The target is a ferritin-like domain-containing protein from an Acidobacteriota bacterium, and the binder is a nanobody.

Target sequence: MLATARAAGVASPALAALTGGKALARTEETDLEILSAALLLEHHAIALYGHGLKLSLFPPGLRAYATEFRGDHQGHRDTQAAIMEERGAVAPVPRDDYDFAHAPAGDDFVRLALEIEIAAQRAYTGLISHIRTSDYLLSAAFILIDEVRHMTVWQRVLGLRIY

Starting nanobody: QVQLQESGGGLVQAGGSLKLSCTASGLIFRIFSMGWFRQIARKKREFVASISGFGGTTNYLDSVKGRFIISRDDAKNTLYLQMNSLKPEDTAVYYCAASVLELRPDRPSYYDYWGQGTQVTVSS

Structure prediction before any mutation:
């Protein structure tokens, strides 16, 4: 499905000469910047869910949802890191200094998880309009659908309106 | 590689004004939430102001509300902090920071990138 970065990222020397190289190189560079930003976001979400699951901060009846959503973010991370690597770039790694010590347990932790999903959805909505390669655009669209699905589940669980 | 570079610091007398700038490269500036923090030696970095991506919400430390104005120019990849009515207690190194998440703008741990800082000194 995904073209390798070598296949897609090599604007042929002939094509680069025809276009002056700027638009295609800038387009490829823009997608790598987007992938890098998206990976920072996914790392943060994975860390938050991991923290909540490790310390039993989710209400017990919601642990299965939290586990599934963390797994989805791990899949988003893996897909986007693979795209970066196929294109010859180094994928950013998670930080080792995330600090969730202030995060309350129970429904308040679910609200924090909802906040990160809303933030993720907003970020992907802004990012998707700048994606230039169709294989990454398709991947990002599926990721955005997951973020909205996560938001909707948490909103429903918390008795909030779904919009 | 992402770089954030502050400028505009210096020495100013109490009651005066300074405008700080932070120029960003290596990122899609408009999607990032941006913040200003300040640090007096051996203390934790203190939140000053933030502005969300997409021309959004601003937040301020209570002690600077009405005196400081955060703004951004997405076309120039530049964040600003207009500091008016400066007081000696505003003396600090001021840092620019960026995060793709708009979650906890007042917490340094939610920012992914940091500048090197610019010194602001307010004399009596």
């Amino acid at each position: 499905m995904l073209a390798t970065a070598r296949a897609a990222g090599v604007a042929s020397p002939a094509l680069a000469a025809l276009t002056g190289g700027k638009a295609l190189a800038r387009t490829e560079e823009t997608d790598l910047e987007i992938l890098s930003a998206a990976l920072l976001l996914e790392h943060h979400a994975i860390a938050l869910y991991g923290h909540g699951l490790k310390l039993s901060l989710f209400p017990p009846g919601l642990r299965a949802y939290a586990t599934e959503f963390r797994g989805d973010h791990q899949g988003h991370r893996d897909t986007q890191a693979a795209i970066m690597e196929e294109r010859g770039a180094v994928a950013p790694v998670p930080r080792d200094d995330y600090d969730f010590a202030h995060a309350p347990a129970g429904d308040d932790f679910v609200r924090l998880a909802l906040e990160i999903e809303i933030a993720a959805q907003r970020a992907y909505t802004g990012l998707i309009s700048h994606i230039r390669t169709s294989d990454y655009l398709l991947s990002a669209a599926f990721i955005l659908i997951d973020e909205v699905r996560h938001m909707t589940v948490w909103q429903r669980v918390l008795g909030l309106r779904i919009y | 590689q992402v770089q954030l570079q502050e400028s505009g610091g210096g020495l100013v007398q109490a009651g005066g004004s300074l405008k700080l700038s932070c120029t960003a490269s290596g990122l899609i500036f408009r999607i990032f939430s941006m913040g200003w923090f300040r640090q007096i030696a051996r203390k934790k970095r203190e939140f000053v102001a933030s502005i969300s991506g997409f021309g959004g919400t601003t937040n301020y430390l209570d002690s600077v509300k009405g005196r400081f104005i955060i703004s951004r120019d997405d076309a120039k990849n530049t964040l600003y902090l207009q500091m008016n009515s400066l007081k000696p207690e505003d003396t600090a190194v001021y840092y620019c920071a960026a995060s793709v998440l708009e979650l906890r703008p007042d917490r340094p741990s939610y920012y992914d990138y940091w500048g090197q800082g610019t010194q602001v000194t307010v004399s009596s």

The site is a largely hydrophobic helical surface that includes target Leu40, Leu41, Ile116 and Leu127, bordered by Glu33, Glu115 and a loop running from Arg95 to His102. Residues are numbered sequentially along each chain, with no antibody numbering scheme. All structures and binding outcomes here are computed, and none has been checked by experiment.

## Mutant 1: L103R

Q: Binder Leu103, in CDR3, packs against target Leu112, Glu115 and Ile116. Is L103R predicted to make the nanobody a weaker binder?

A: Yes, a far weaker one, and the starting design stays. The model cannot place the mutant reliably. Arginine probably brings a charge into a mostly nonpolar patch, a cost that nearby Glu115 does not offset.

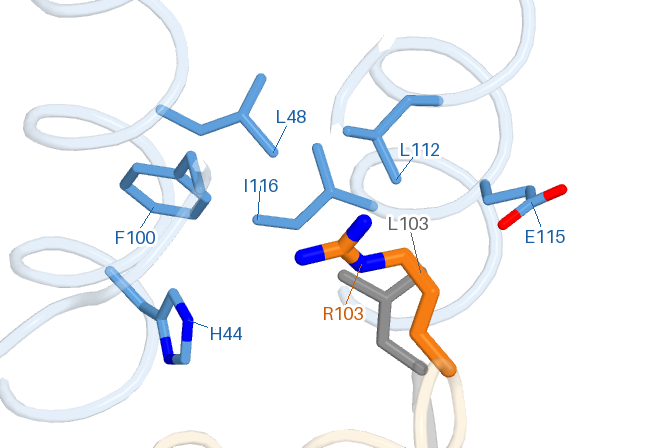
L103R laid onto the earlier pose near target Leu112, Glu115 and Ile116, with the old side chain gray, the new one orange and target residues blue. Throughout, dashed lines are the polar contacts of just the one model drawn; the text counts only contacts that most of the models share.

## Mutant 2: R107W

Q: Binder Arg107, in CDR3, rests against target His102. Is the R107W mutant predicted to bind worse than the best design so far?

A: Yes, worse, so it is dropped. Tryptophan still rests against His102, so the contacts do not explain the loss. Arginine's charge or flexibility may matter.

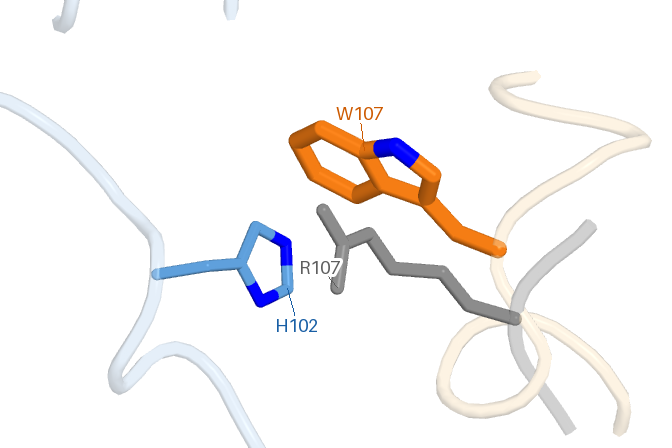
R107W beside target His102.

## Mutant 3: D112A

Q: Binder Asp112, in CDR3, forms a salt bridge with target Arg95 and lies against Leu40. Is the nanobody a worse binder in the model after D112A?

A: Yes, it binds far worse there, and is set aside. No trustworthy pose emerges. Alanine cannot pair with Arg95, which suggests that the salt bridge helps anchor CDR3.

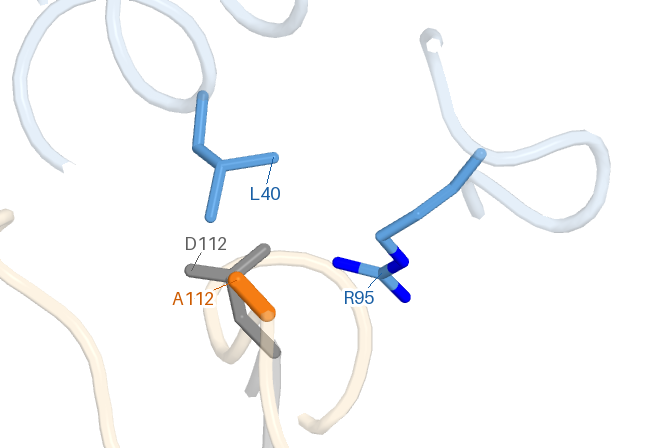
D112A with target Leu40 and Arg95.

## Mutant 4: R104G

Q: Binder Arg104, in CDR3, makes a salt bridge with target Glu115. Would R104G be expected to weaken binding?

A: Yes, predicted binding is weaker, and arginine stays. The mutant's placement is uncertain. Removing the side chain removes the partner for Glu115, and glycine may also loosen the loop.

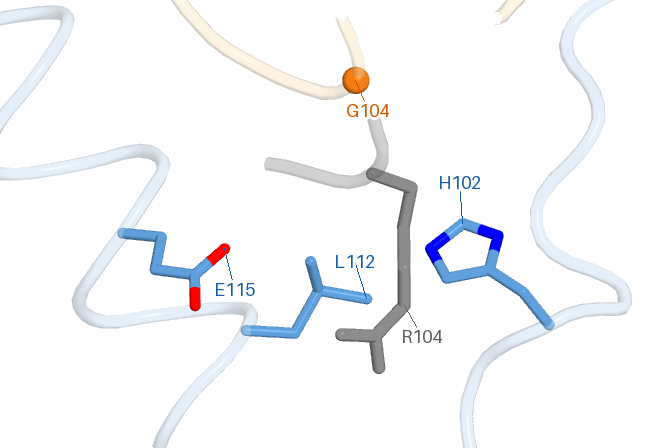
R104G near target His102, Leu112 and Glu115.

## Mutant 5: L103Y

Q: L103Y puts an aromatic ring where binder Leu103 meets target Leu112, Glu115 and Ile116. Is this mutant computed to bind worse than the best design so far?

A: Yes, worse, though by less than L103R, and leucine is retained. Again there is no reliable pose. Tyrosine keeps some hydrophobic character, but its bulk and hydroxyl probably suit the patch less well than leucine does.

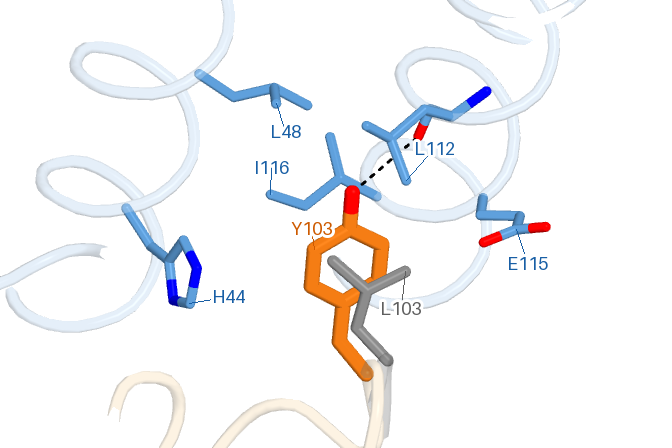
L103Y among target His44, Leu112, Glu115 and Ile116.

## Mutant 6: R104T

Q: R104T replaces the binder arginine that pairs with target Glu115 with a small polar residue. Is the nanobody predicted to be a worse binder afterward?

A: Yes, it binds worse in the model and is not kept. Threonine only grazes Glu115, while binder Leu101 loses its packing with target Ile116, and binder Tyr110 with target Phe100. Together with the glycine result, this suggests a need for reach and positive charge.

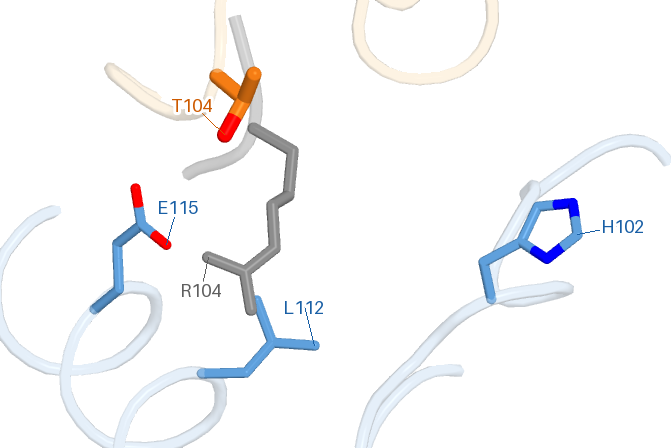
R104T near target His102, Leu112 and Glu115.

## Mutant 7: I31N

Q: Binder Ile31, in CDR1, packs against target Leu127. Does I31N make for a weaker binder in the prediction?

A: Not weaker; stronger, in fact, and it becomes the best design so far. Asn31 keeps the Leu127 contact, packs against target Gly126 and hydrogen-bonds to its backbone. Glycine leaves its backbone accessible, which probably suits a small amide.

Elsewhere, binder Leu101 gains contact with target Ala120, and binder Arg104 and Tyr110 form hydrogen bonds to target His102. Binder Arg30 loses its hydrogen bond to target His130.

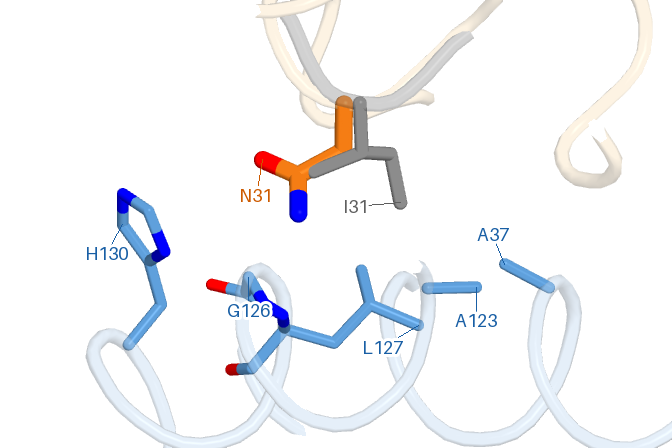
I31N beside target Gly126, Leu127 and His130.

## Mutant 8: N31D

Q: Binder Asn31 now touches target Gly126 and Leu127 and hydrogen-bonds to the Gly126 backbone. Is the N31D mutant expected to bind worse than the best design so far?

A: Yes, far worse, so Asn31 stays. The model finds no convincing pose. Aspartate has nearly the same shape, but is charged and cannot donate a side-chain hydrogen bond. Since isoleucine is tolerated here, charge against this nonpolar surface is the likelier problem.

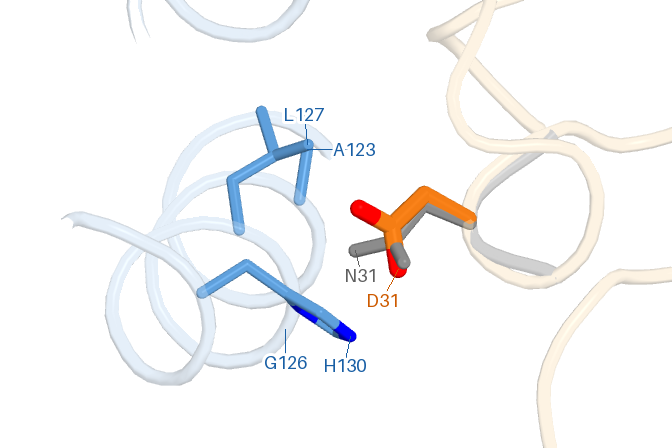
N31D laid onto the earlier pose near target Ala123, Gly126 and Leu127.

## Mutant 9: D112N

Q: Binder Asp112 lies against target Leu40 and pairs with Arg95. Is the nanobody a worse binder in the model after D112N?

A: Yes, it binds far worse there, without a dependable pose, and Asp112 stays. Asparagine preserves size and polarity yet fares poorly, as alanine does. The negative charge appears to be what counts.

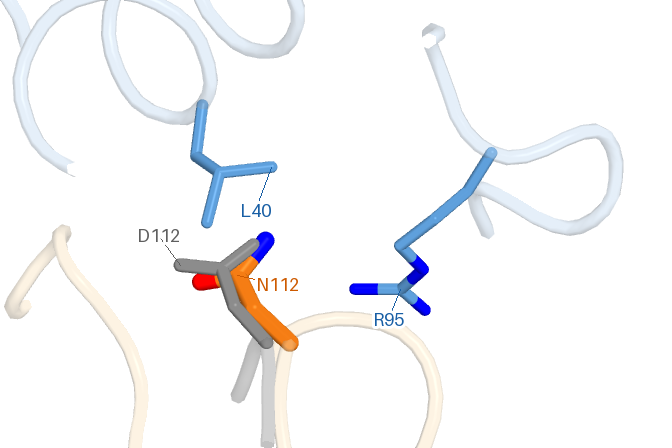
D112N with target Leu40 and Arg95.

## Mutant 10: F54Y

Q: Binder Phe54, in CDR2, packs against target Gly126. Is F54Y predicted to weaken binding?

A: No, to strengthen it, and the best design so far now carries I31N/F54Y. Tyr54 only brushes target Gly126 and His130, and binder Asn31 loses its hydrogen bond to Gly126, so the contacts do not account for the gain. A hydroxyl may simply suit an exposed edge of the interface.

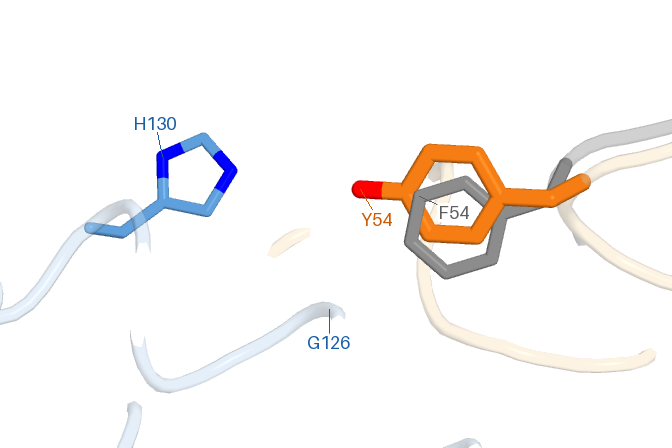
F54Y near target Gly126 and His130.

## Mutant 11: L103E

Q: In the best design so far, binder Leu103 packs against target Ile116 and Ala119. Is the L103E mutant computed to bind worse?

A: Yes, far worse, and it is discarded. Its pose is unresolved, but glutamate would put a negative charge on a hydrophobic patch next to target Glu115. With both charges and a larger ring disfavored, this position seems to need a compact nonpolar side chain.

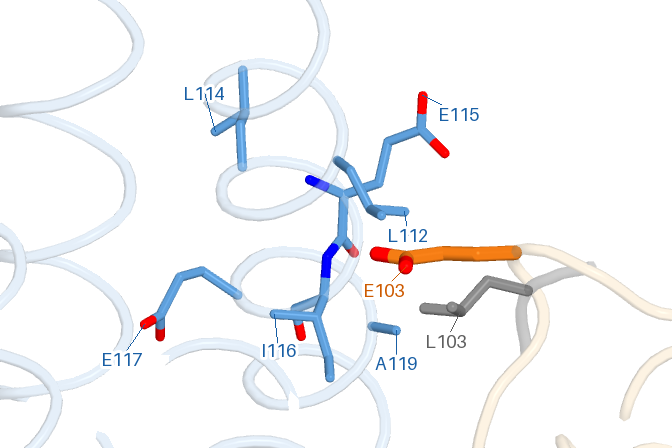
L103E laid onto the earlier pose near target Glu115, Ile116 and Ala119.

## Mutant 12: E102F

Q: Binder Glu102, in CDR3, makes only glancing contact with target Ala119. Is the nanobody expected to bind worse after E102F?

A: Yes, far worse, so glutamate is kept. No reliable pose results, and the slight original contact does not explain why. Glutamate might support the loop's shape or be attracted to nearby target Arg122, or the ring might not fit.

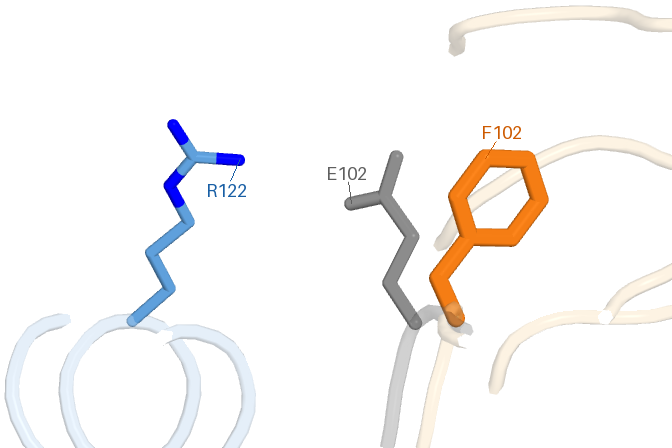
E102F near target Arg122.

## Mutant 13: L27A

Q: Binder Leu27, in CDR1, just grazes target Glu33. Would L27A make the nanobody a weaker binder in the model?

A: Not weaker; far stronger in the model, and L27A/I31N/F54Y becomes the best design so far. The Ala27 backbone hydrogen-bonds to Glu33. Binder Asn31 regains its hydrogen bond to target Gly126, though it no longer packs against that residue. Binder Val100 gains contact with target Ala123 and Leu127, while binder Ile28 leaves target Ile34 and His130.

The smaller side chain probably lets CDR1 settle differently, bringing its backbone within reach of the glutamate.

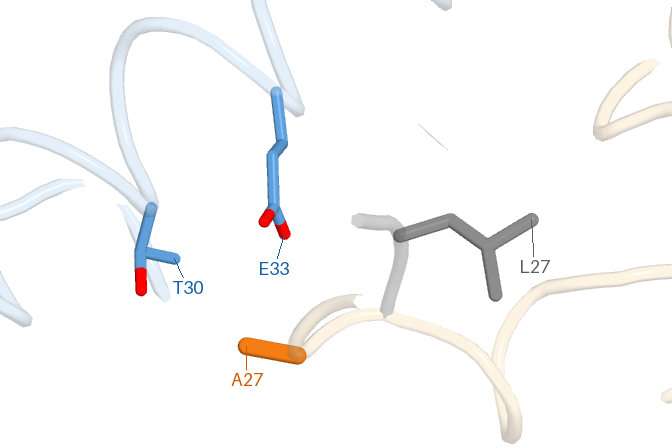
L27A near target Thr30 and Glu33, with the old binder laid onto the new pose.

## Mutant 14: R107E

Q: Binder Arg107 still rests against target His102. Is the charge-reversed R107E mutant predicted to bind worse than the best design so far?

A: Yes, far worse, and Arg107 remains. Glu107 lies close to target Asp99, the pose shifts, and binder Tyr110 loses its hydrogen bond to His102. Repulsion is the likely cause. An acidic neighborhood would also explain why neutral tryptophan costs less but still falls short of arginine.

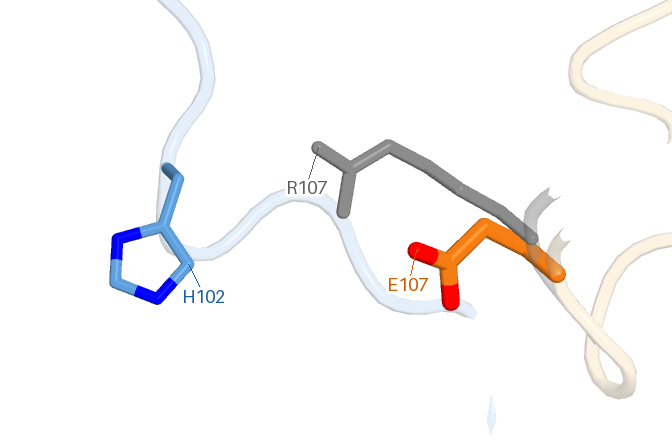
R107E beside target His102.

## Mutant 15: L101G

Q: Binder Leu101, in CDR3, sits among target Leu41, His44, Ile116 and Ala119. Is the nanobody a worse binder in the prediction after L101G?

A: Yes, far worse, and the substitution is dropped. Glycine hardly reaches Leu41 and Ala119. Binder Val100, Arg104 and Ser109 also lose their packing with target Leu127, His102 and Tyr98, respectively. Leucine probably both fills a hollow between helices and steadies the rest of CDR3.

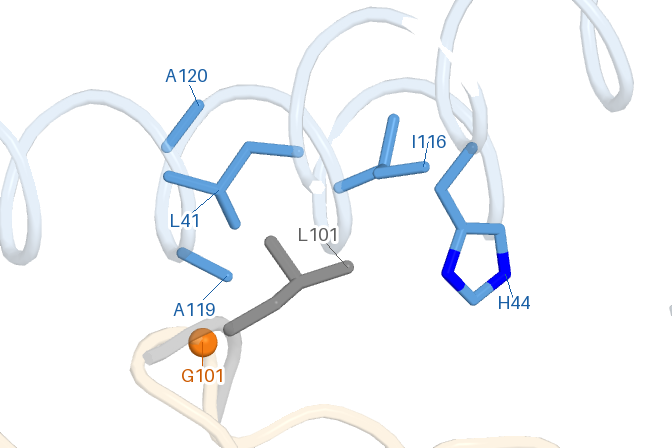
L101G among target Leu41, His44, Ile116 and Ala119.

## Mutant 16: R104K

Q: Binder Arg104 lies against target His102 and forms a salt bridge with Glu115. Is R104K expected to weaken binding?

A: Not weaker, just about equivalent in the model, so the best design so far stands. Lysine keeps the salt bridge but not the His102 packing. Set beside glycine and threonine, it suggests that a long, positively charged side chain is the main requirement.

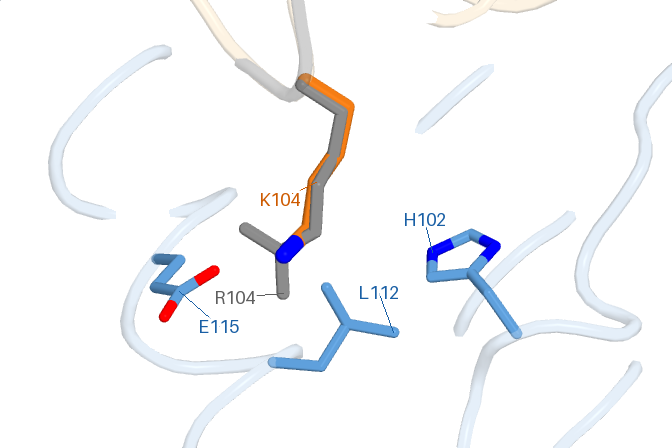
R104K near target His102, Leu112 and Glu115.

## Mutant 17: I28A

Q: Binder Ile28, in CDR1, now packs against target Leu127. Is the I28A mutant computed to bind worse than the best design so far?

A: Yes, far worse, so Ile28 is kept. Alanine only skims target Leu127 and His130, and renewed packing of binder Asn31 against target Gly126 does not compensate. Unlike Leu27, which made little contact, Ile28 probably supplies useful hydrophobic packing.

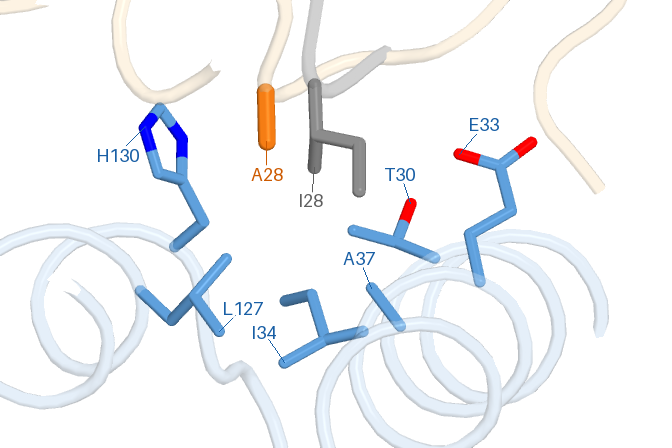
I28A near target Ile34, Leu127 and His130.

## The resulting design

The best design overall is L27A/I31N/F54Y. It is predicted to bind far better than the starting nanobody, with a confidently modelled interface.

Final sequence: QVQLQESGGGLVQAGGSLKLSCTASGAIFRNFSMGWFRQIARKKREFVASISGYGGTTNYLDSVKGRFIISRDDAKNTLYLQMNSLKPEDTAVYYCAASVLELRPDRPSYYDYWGQGTQVTVSS

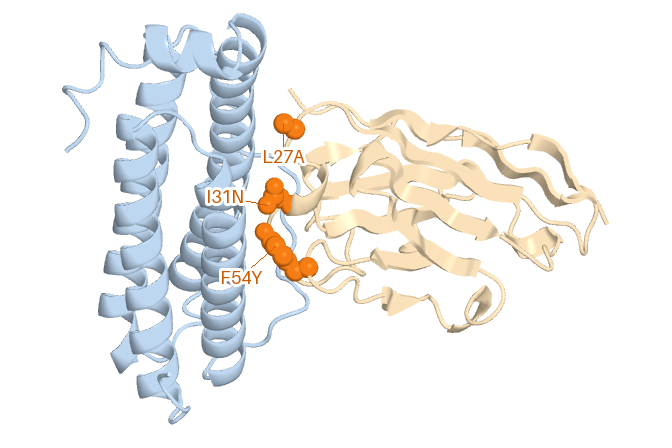
The whole final complex, with the target pale blue, the binder pale orange and the side chains that differ from the start shown as orange spheres.

## What this target wants

The predictions favor a hydrophobic core of aliphatic side chains. Binder Leu101 fills the space by target Leu41, His44 and Ile116, Leu103 covers target Ile116, and Ile28 meets target Leu127. Binder Val100, Tyr110 and Tyr113 add packing, though no mutant tests them.

Around that core, they favor matched charges: aspartate at binder position 112 for target Arg95, arginine or lysine at 104 for target Glu115, and arginine at 107 near target His102 and Asp99. In CDR1, they favor a small alanine at 27, whose backbone reaches target Glu33, and neutral asparagine at 31 for the target Gly126 backbone. Tyrosine at 54 and glutamate at 102 are also preferred, for reasons the contacts leave unclear.

The predictions argue against trimming binder positions 28 or 101, placing charge or a bulky ring at 103, putting an acid at 31 or 107, putting the tested aromatic residues at 102 or 107, and neutralizing 104 or 112.